Replacements in a minibinder against a Mycolicibacterium PASTA domain-containing protein

The target is a PASTA domain-containing protein from an unclassified Mycolicibacterium.

Target sequence: MKFCAPFAASVLMAGGLLFAGPATAAGDDATETWTMPDVTGKTLAQAQSAIAGLSDDVTFRTVSTDMTGYARPQLSAPSWTVCATAPRPGGTITAKTTVIFGVVRLHSEPC

Starting binder sequence: QIKIKTYKGWTFVSSSDNDEGMASNRKTGEPIYYDKKKNPEVAKLLESDKPITEEDVKKLLKLQ

The predicted pose of the binder on its target:
């Protein structure tokens, strides 16, 4: 049993679109940047974890908002679906960026 | 600083430390994205301390 199955069964990493590592900032702008992962369709809890996982050193500020206009508080992150993000998937995050999740209720509200 | 503005089923959200804003209306389903650097008028409307008016909403919906 010397060969484990290749970790290629982690199709989620390839299908998650952008687990791209942080961009190395080496230009005239000395600001370090990260790439916004595509978390649309995931729960708010999963989206928050994806952002937290971008860096061991930087704690990113995140906020969520109810996209339906009902202004409901997101009291349980696993109960909400992310339908939109700012920055958009593939967009640029810096340590000062407030990441915004637009959410609706999981299972009962489509994006 | 995050700003959330609502008007007749629309939700507009932005933050001063985020170059993008977004709008949604549950009836239309698709979010609208704004690039505040490319459209400074969007930044003025979304980040203002004044209440959003119907005229402001009409402008925002044209600027996508």
């Amino acid at each position: 049993m010397k060969f484990c199955a290749p970790f290629a069964a982690s199709v989620l990493m390839a299908g998650g679109l952008l687990f791209a590592g942080p961009a190395t900032a080496a230009g005239d702008d000395a600001t370090e940047t990260w790439t916004m992962p595509d978390v649309t369709g995931k729960t708010l809890a999963q989206a928050q974890s994806a952002i937290a996982g971008l860096s061991d050193d930087v704690t990113f500020r995140t906020v969520s908002t109810d996209m339906t206009g009902y202004a409901r508080p997101q009291l349980s992150a696993p109960s909400w679906t992310v339908c939109a993000t700012a920055p958009r998937p593939g967009g640029t995050i810096t340590a000062k960026t407030t990441v915004i999740f637009g959410v609706v209720r999981l299972h009962s509200e489509p994006c | 600083q995050i700003k959330i503005k609502t008007y007749k089923g629309w939700t507009f959200v932005s933050s001063s430390d985020n170059d993008e804003g977004m709008a949604s209306n549950r009836k239309t389903g698709e979010p609208i994205y704004y690039d505040k650097k490319k459209n400074p008028e969007v930044a003025k409307l979304l980040e203002s301390d004044k209440p959003i008016t119907e005229e402001d909403v009409k402008k925002l919906l044209k600027l996508q």

Nothing here is measured in the lab: every structure and every effect comes from computational prediction.

The first mutant changes S to I at position 15, on the binder's second strand, and predicted affinity stays about level with the starting design, which serves as the reference. S15 only grazes target T98 and I100, whereas isoleucine packs against both. However, binder D17 and N18 lose hydrogen bonds to target T98 and A86, which may cancel the better packing. The replacement is not kept.

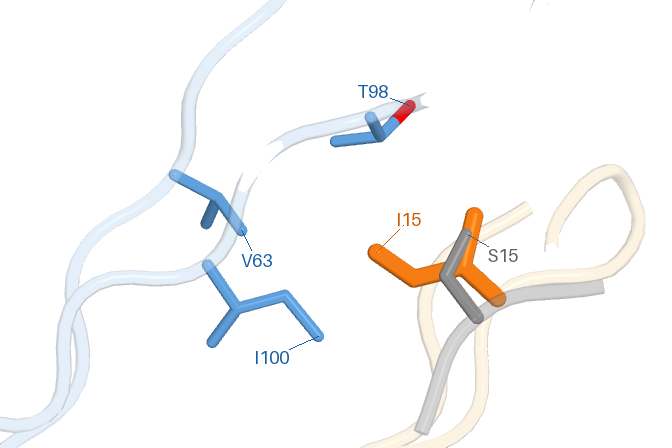
S to I at binder position 15 near target V63, T98 and I100, with the old side chain in gray, the new one in orange and target residues in blue. The close-ups each come from a single predicted structure, whose polar contacts are dashed; the text counts only contacts that most of the models share.

Replacing S with I at position 24, on the third strand, makes no appreciable predicted difference. Serine lies against target M67 and hydrogen bonds to its backbone. Isoleucine has no hydroxyl and keeps only the packing, so the bond appears dispensable. The reference stands.

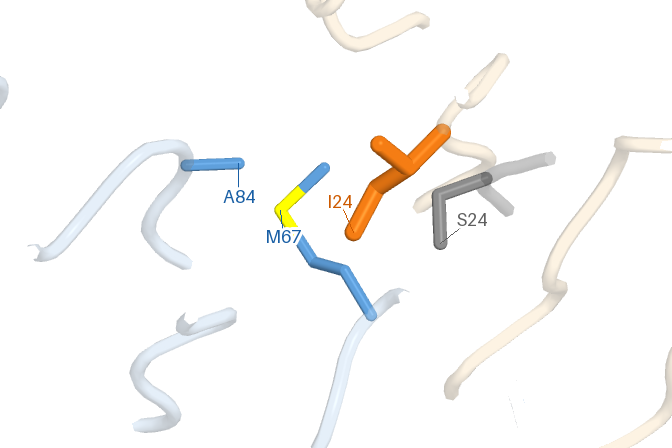
S to I at position 24, with target M67 and A84.

Combining T to G at position 11 with S to A at position 24 is expected to hurt. In the reference, T11 on the second strand bonds to the backbone of target G69, and S24 to that of M67. The mutant lacks both hydroxyls and cannot be placed on the target with confidence. Glycine may also loosen the strand, but neither replacement can be blamed individually, and both are dropped.

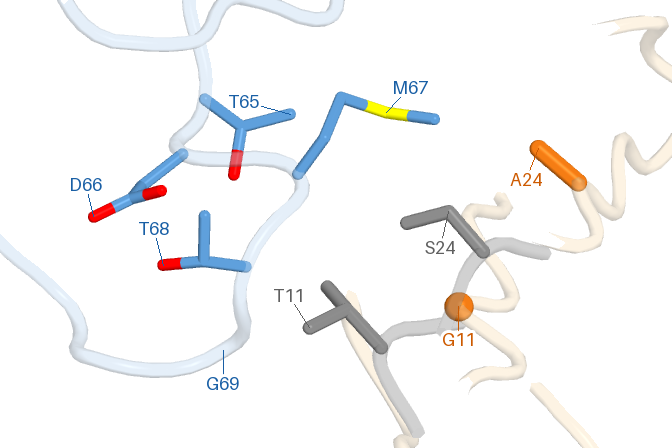
T to G at position 11 and S to A at position 24, with target residues T65 through G69.

With I to L at position 4, on the first strand, predicted affinity holds steady. Isoleucine rests against target T65, while leucine, branched one carbon farther out, hardly reaches it. Close packing here seems to contribute little, and the reference keeps I4.

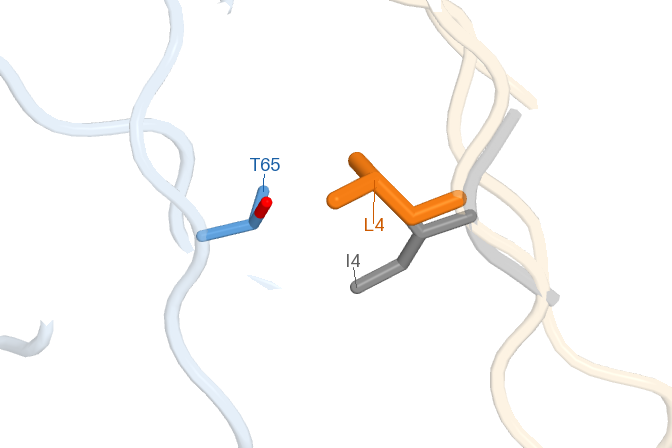
I to L at position 4, with target T65.

E to A at position 20, on the third strand, is also predicted to be neutral. Glutamate packs against target P87 and R88, bonds to the R88 backbone and forms a salt bridge with its side chain. Alanine gives all this up and merely brushes target A86. An exposed salt bridge often gains little over contact with water, which could explain the tolerance. The reference is unchanged.

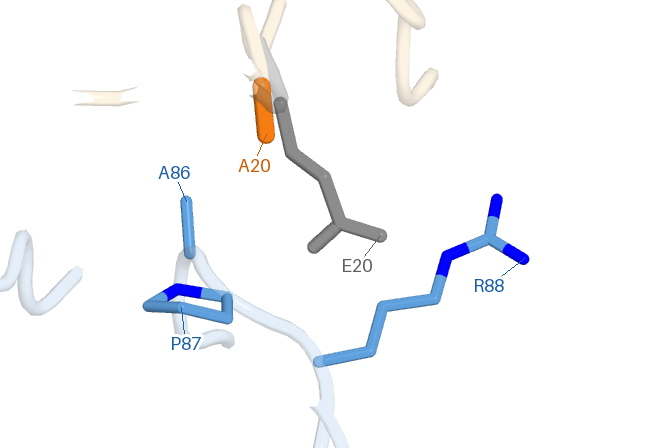
E to A at position 20, with target A86, P87 and R88.

The mutant with V to M at position 13 and S to T at position 24 brings neither a predicted gain nor a loss. On the second strand, methionine covers target T65 and I100 as valine does, and threonine preserves serine's packing and hydrogen bond with target M67. Both retain the original chemistry, although binder D17 and N18 lose some hold on target T98 and A86. Neither replacement is adopted.

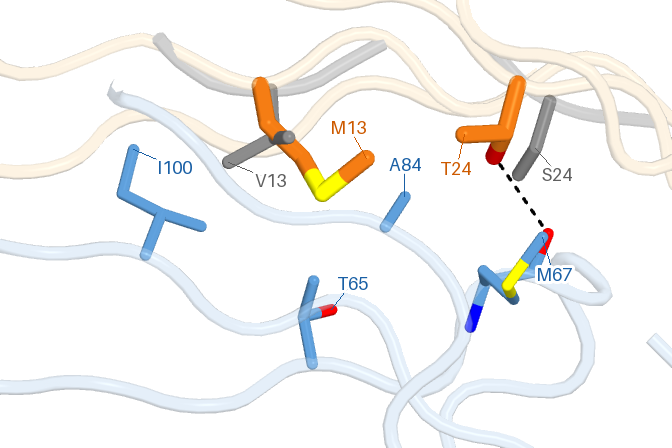
V to M at position 13 and S to T at position 24, with target T65, M67, A84 and I100.

Changing E to S at position 20 leaves predicted affinity much as it was. Serine is too short and lacks the charge to bridge to target R88, and it only skims A86, P87 and R88. Like alanine, it suggests that the glutamate's contacts are optional. E20 stays in the reference.

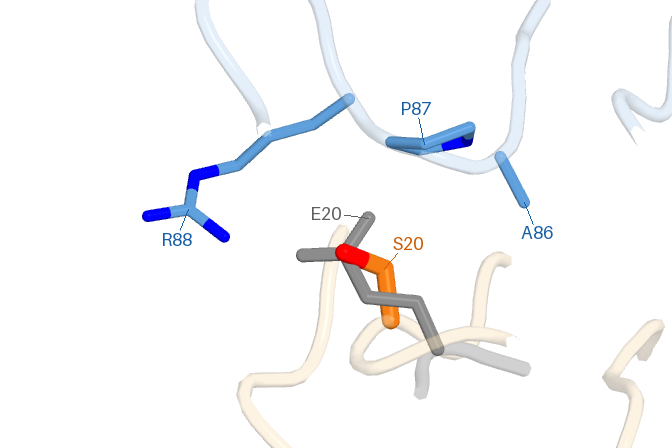
E to S at position 20, with target A86, P87 and R88.

Together, D to L at position 17 and S to V at position 24 are predicted to destabilize the complex. D17, in the loop after the second strand, lies against target T98 and hydrogen bonds to it, including backbone to backbone. The mutant has no reliable modelled position on the target. Since position 24 accepts the similar isoleucine, suspicion falls on the hydrophobic leucine in this polar loop, though it is not tested alone. The pair is discarded.

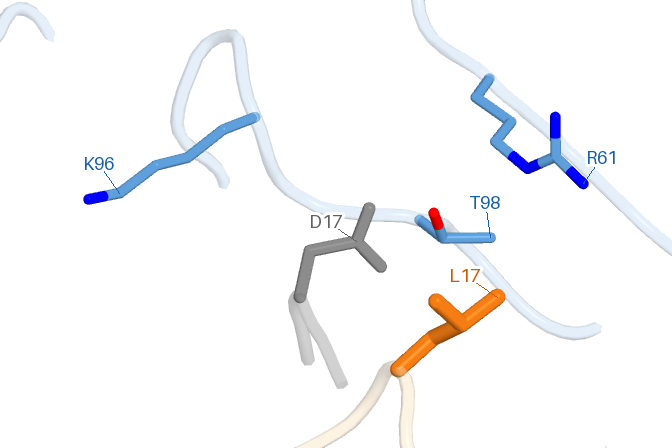
D to L at position 17, with target R61, K96 and T98.

Pairing I to T at position 4 with T to I at position 11 gives a large predicted gain. Position 4 goes from packing against target T65 to a glancing touch. Position 11 trades its hydrogen bond to the target G69 backbone for packing against M67. Isoleucine suits a strand and can cover the nonpolar methionine side chain, making it a plausible source of the gain, but the two effects are not separated. This mutant becomes the reference.

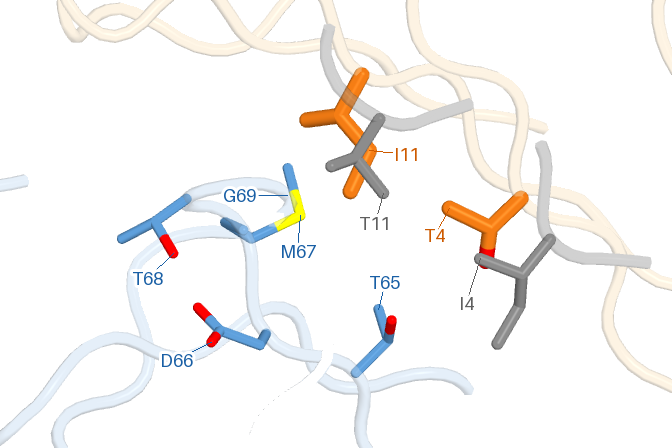
I to T at position 4 and T to I at position 11, with target residues T65 through G69.

When N changes to H at position 18, predicted affinity falls sharply. This loop asparagine sits against target A86 and bonds to the backbones of both A86 and T98. Histidine keeps the T98 bond and packs against A86 and I100, but loses the A86 bond. Binder D17 also loses its backbone pairing with T98, and binder I2 and V13 leave target T65. The ring probably cannot fit where the compact amide does without shifting its neighbours. N18 is retained.

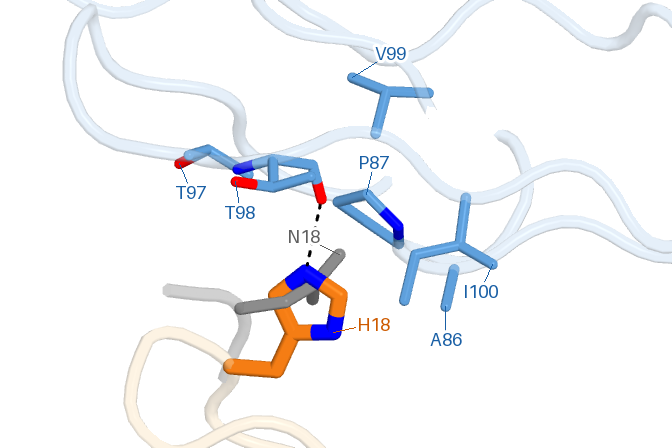
N to H at position 18, with target A86, P87 and T97 through I100.

I to L at position 2, on the first strand, is expected to help. In the reference, isoleucine contacts target V63 and T65. Leucine keeps V63 and reaches I100 in place of T65, while binder S15 also settles against I100. Leucine's shape seems better matched to this hydrophobic pair, and L2 joins the reference.

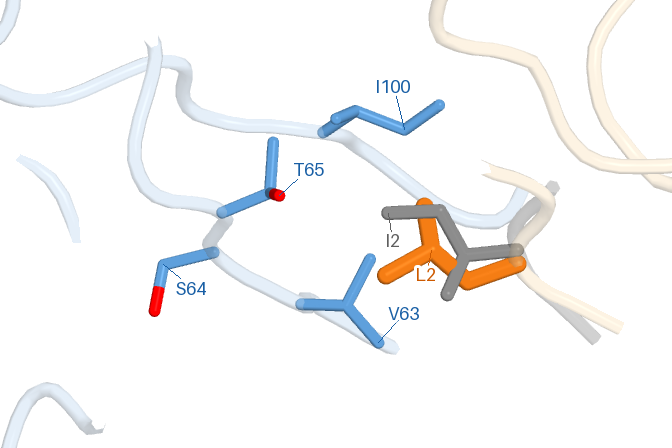
I to L at position 2, with target V63, S64, T65 and I100.

Predicted affinity rises with S to D at position 15. Aspartate packs against target T98 and I100 just as serine does, so its direct contacts do not explain the gain. Elsewhere, hydrogen bonds appear from binder T4 to target T65, from binder R26 to target Y70 and from binder Y33 to the target T85 backbone. The negative charge might suit nearby target R61, but no salt bridge is modelled. D15 is carried forward.

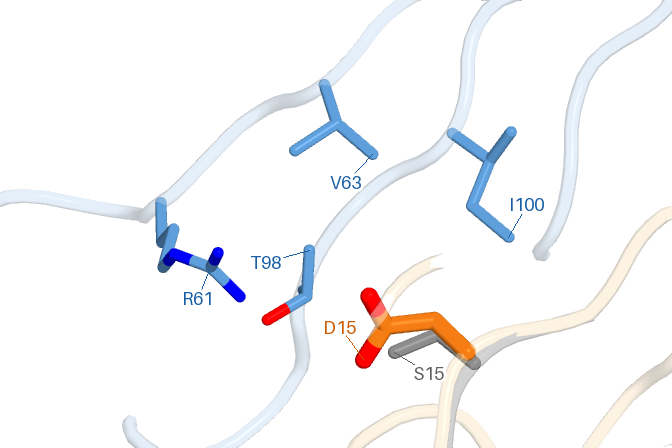
S to D at position 15, with target R61, V63, T98 and I100.

P to V at position 31, on the fourth strand, is predicted to stabilize the complex. Both residues rest on target A84. Binder E20 regains contact with target P87 and binder Y33 loses its bond to target T85, an exchange that offers no clear explanation. Valine favors strands and has the backbone NH that proline lacks, so the benefit may lie in the binder's own sheet. The reference now includes V31.

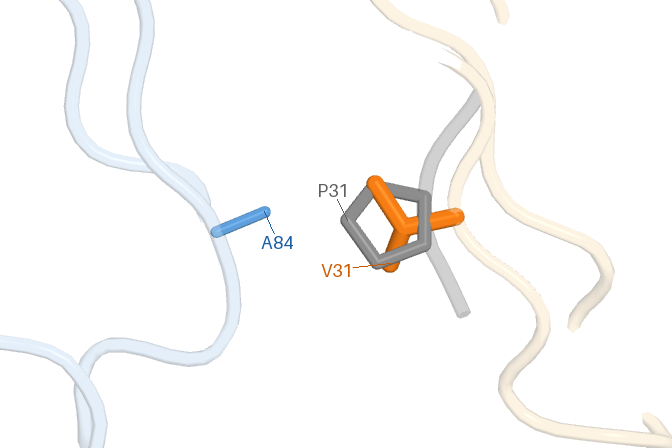
P to V at position 31, with target A84.

Introducing L to F at position 2 along with V to W at position 31 produces a large predicted loss. Phenylalanine adds target T65 to leucine's partners, V63 and I100, and tryptophan reaches target M67 as well as A84. Meanwhile, binder T4 loses its bond to T65, and binder D15 and E20 come away from target I100 and P87. One or both rings may be too bulky for the sheet to sit properly, despite their wider reach. Both replacements are rejected.

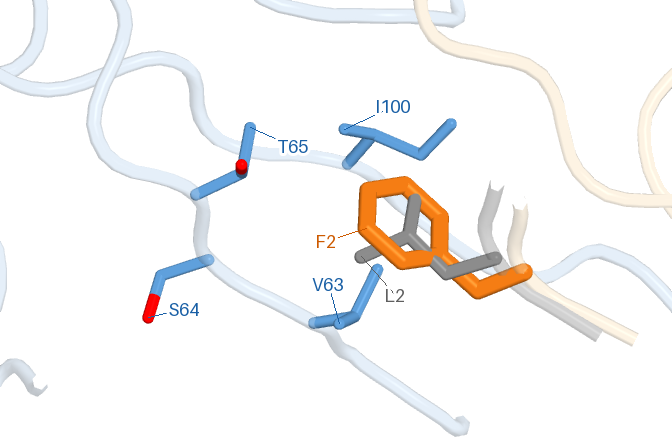
L to F at position 2, with target V63, S64, T65 and I100.

D to F at position 15 is expected to hurt badly. Phenylalanine extends beyond target T98 and I100 to R61 and V63, but binder D17 loses its backbone pairing with T98, N18 its bond to A86, and T4 its bond to T65. Isoleucine here also disturbs the loop, yet is neutral against serine, so the likelier cost is the ring's bulk together with the removal of aspartate. The reference keeps D15.

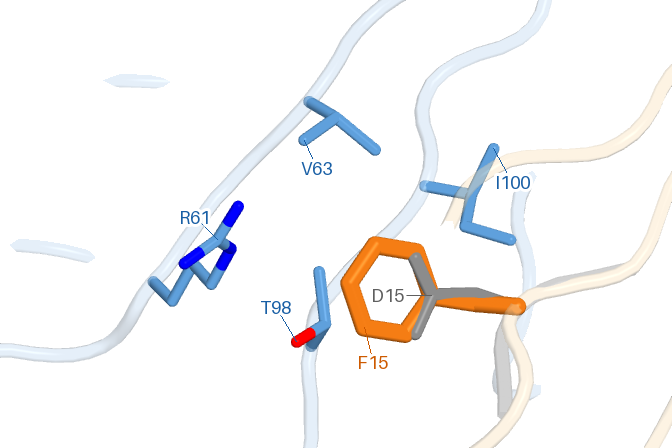
D to F at position 15, with target R61, V63, T98 and I100.

For D to H at position 17, the prediction is essentially unchanged. In the current reference, aspartate holds target T98 only through a backbone-to-backbone hydrogen bond, and histidine does the same. The negative charge therefore seems unnecessary when another polar residue takes its place. D17 remains.

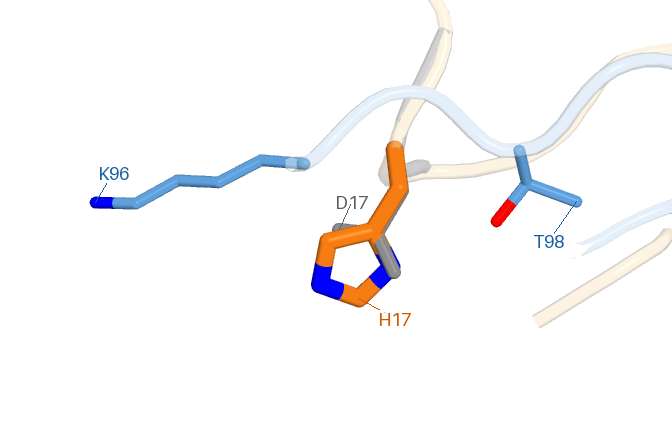
D to H at position 17, with target K96 and T98.

N to Y at position 18 causes a steep fall in predicted affinity. Asparagine links the backbones of target A86 and T98, whereas the tyrosine mutant yields no dependable arrangement of the complex to inspect. Taken with histidine, this suggests a site too confined for an aromatic ring. The replacement is dropped.

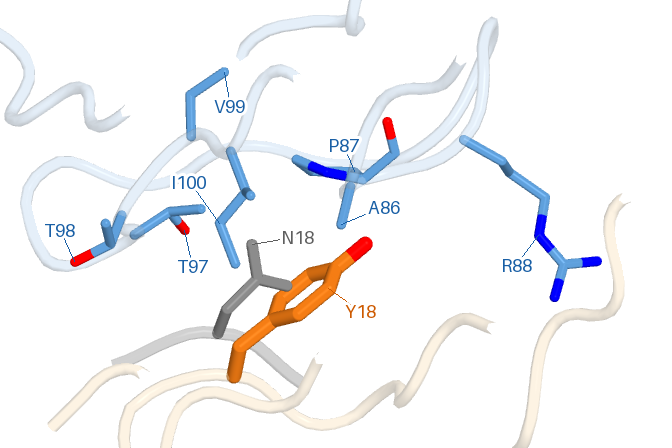
N to Y at position 18, with target A86 through R88 and T97 through I100.

The best design is the last reference, which carries I to L at position 2, I to T at position 4, T to I at position 11, S to D at position 15 and P to V at position 31. Its predicted affinity is far above that of the start, and its interface is modelled with confidence.

Final binder sequence: QLKTKTYKGWIFVSDSDNDEGMASNRKTGEVIYYDKKKNPEVAKLLESDKPITEEDVKKLLKLQ

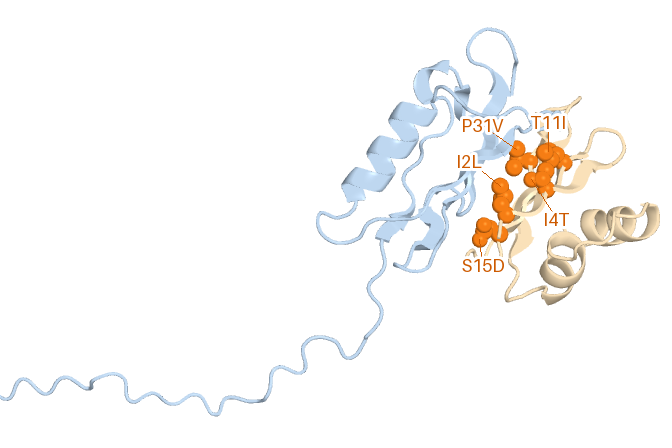
The final complex, with the target in pale blue, the binder in pale orange and the side chains that differ from the start as orange spheres.

Against this target, the predictions favor a sheet bearing medium-sized nonpolar side chains. Binder L2 covers target V63 and I100, binder V13 covers T65 and I100, and binder V31 rests on A84. Binder M22, which is never varied, lies across target A84, T85 and I100. Isoleucine at position 11, against target M67, is favored in combination with threonine at position 4, which bonds to target T65 in the final model.

Near target T98, the predictions favor compact polar residues. Asparagine at position 18 ties together the A86 and T98 backbones, and aspartate is the best residue tried at position 15. Position 17 pairs with T98 through its backbone and accepts aspartate or histidine. There is more freedom at position 20, whose salt bridge to target R88 appears expendable, and at position 24, which tolerates isoleucine.

The predictions argue against aromatic rings at position 18, phenylalanine at position 15, and the combination of F2 with W31. The pairs G11 with A24 and L17 with V24 are also disfavored. A larger side chain that touches more of this target can still lower predicted affinity, so added packing should be weighed against what it displaces.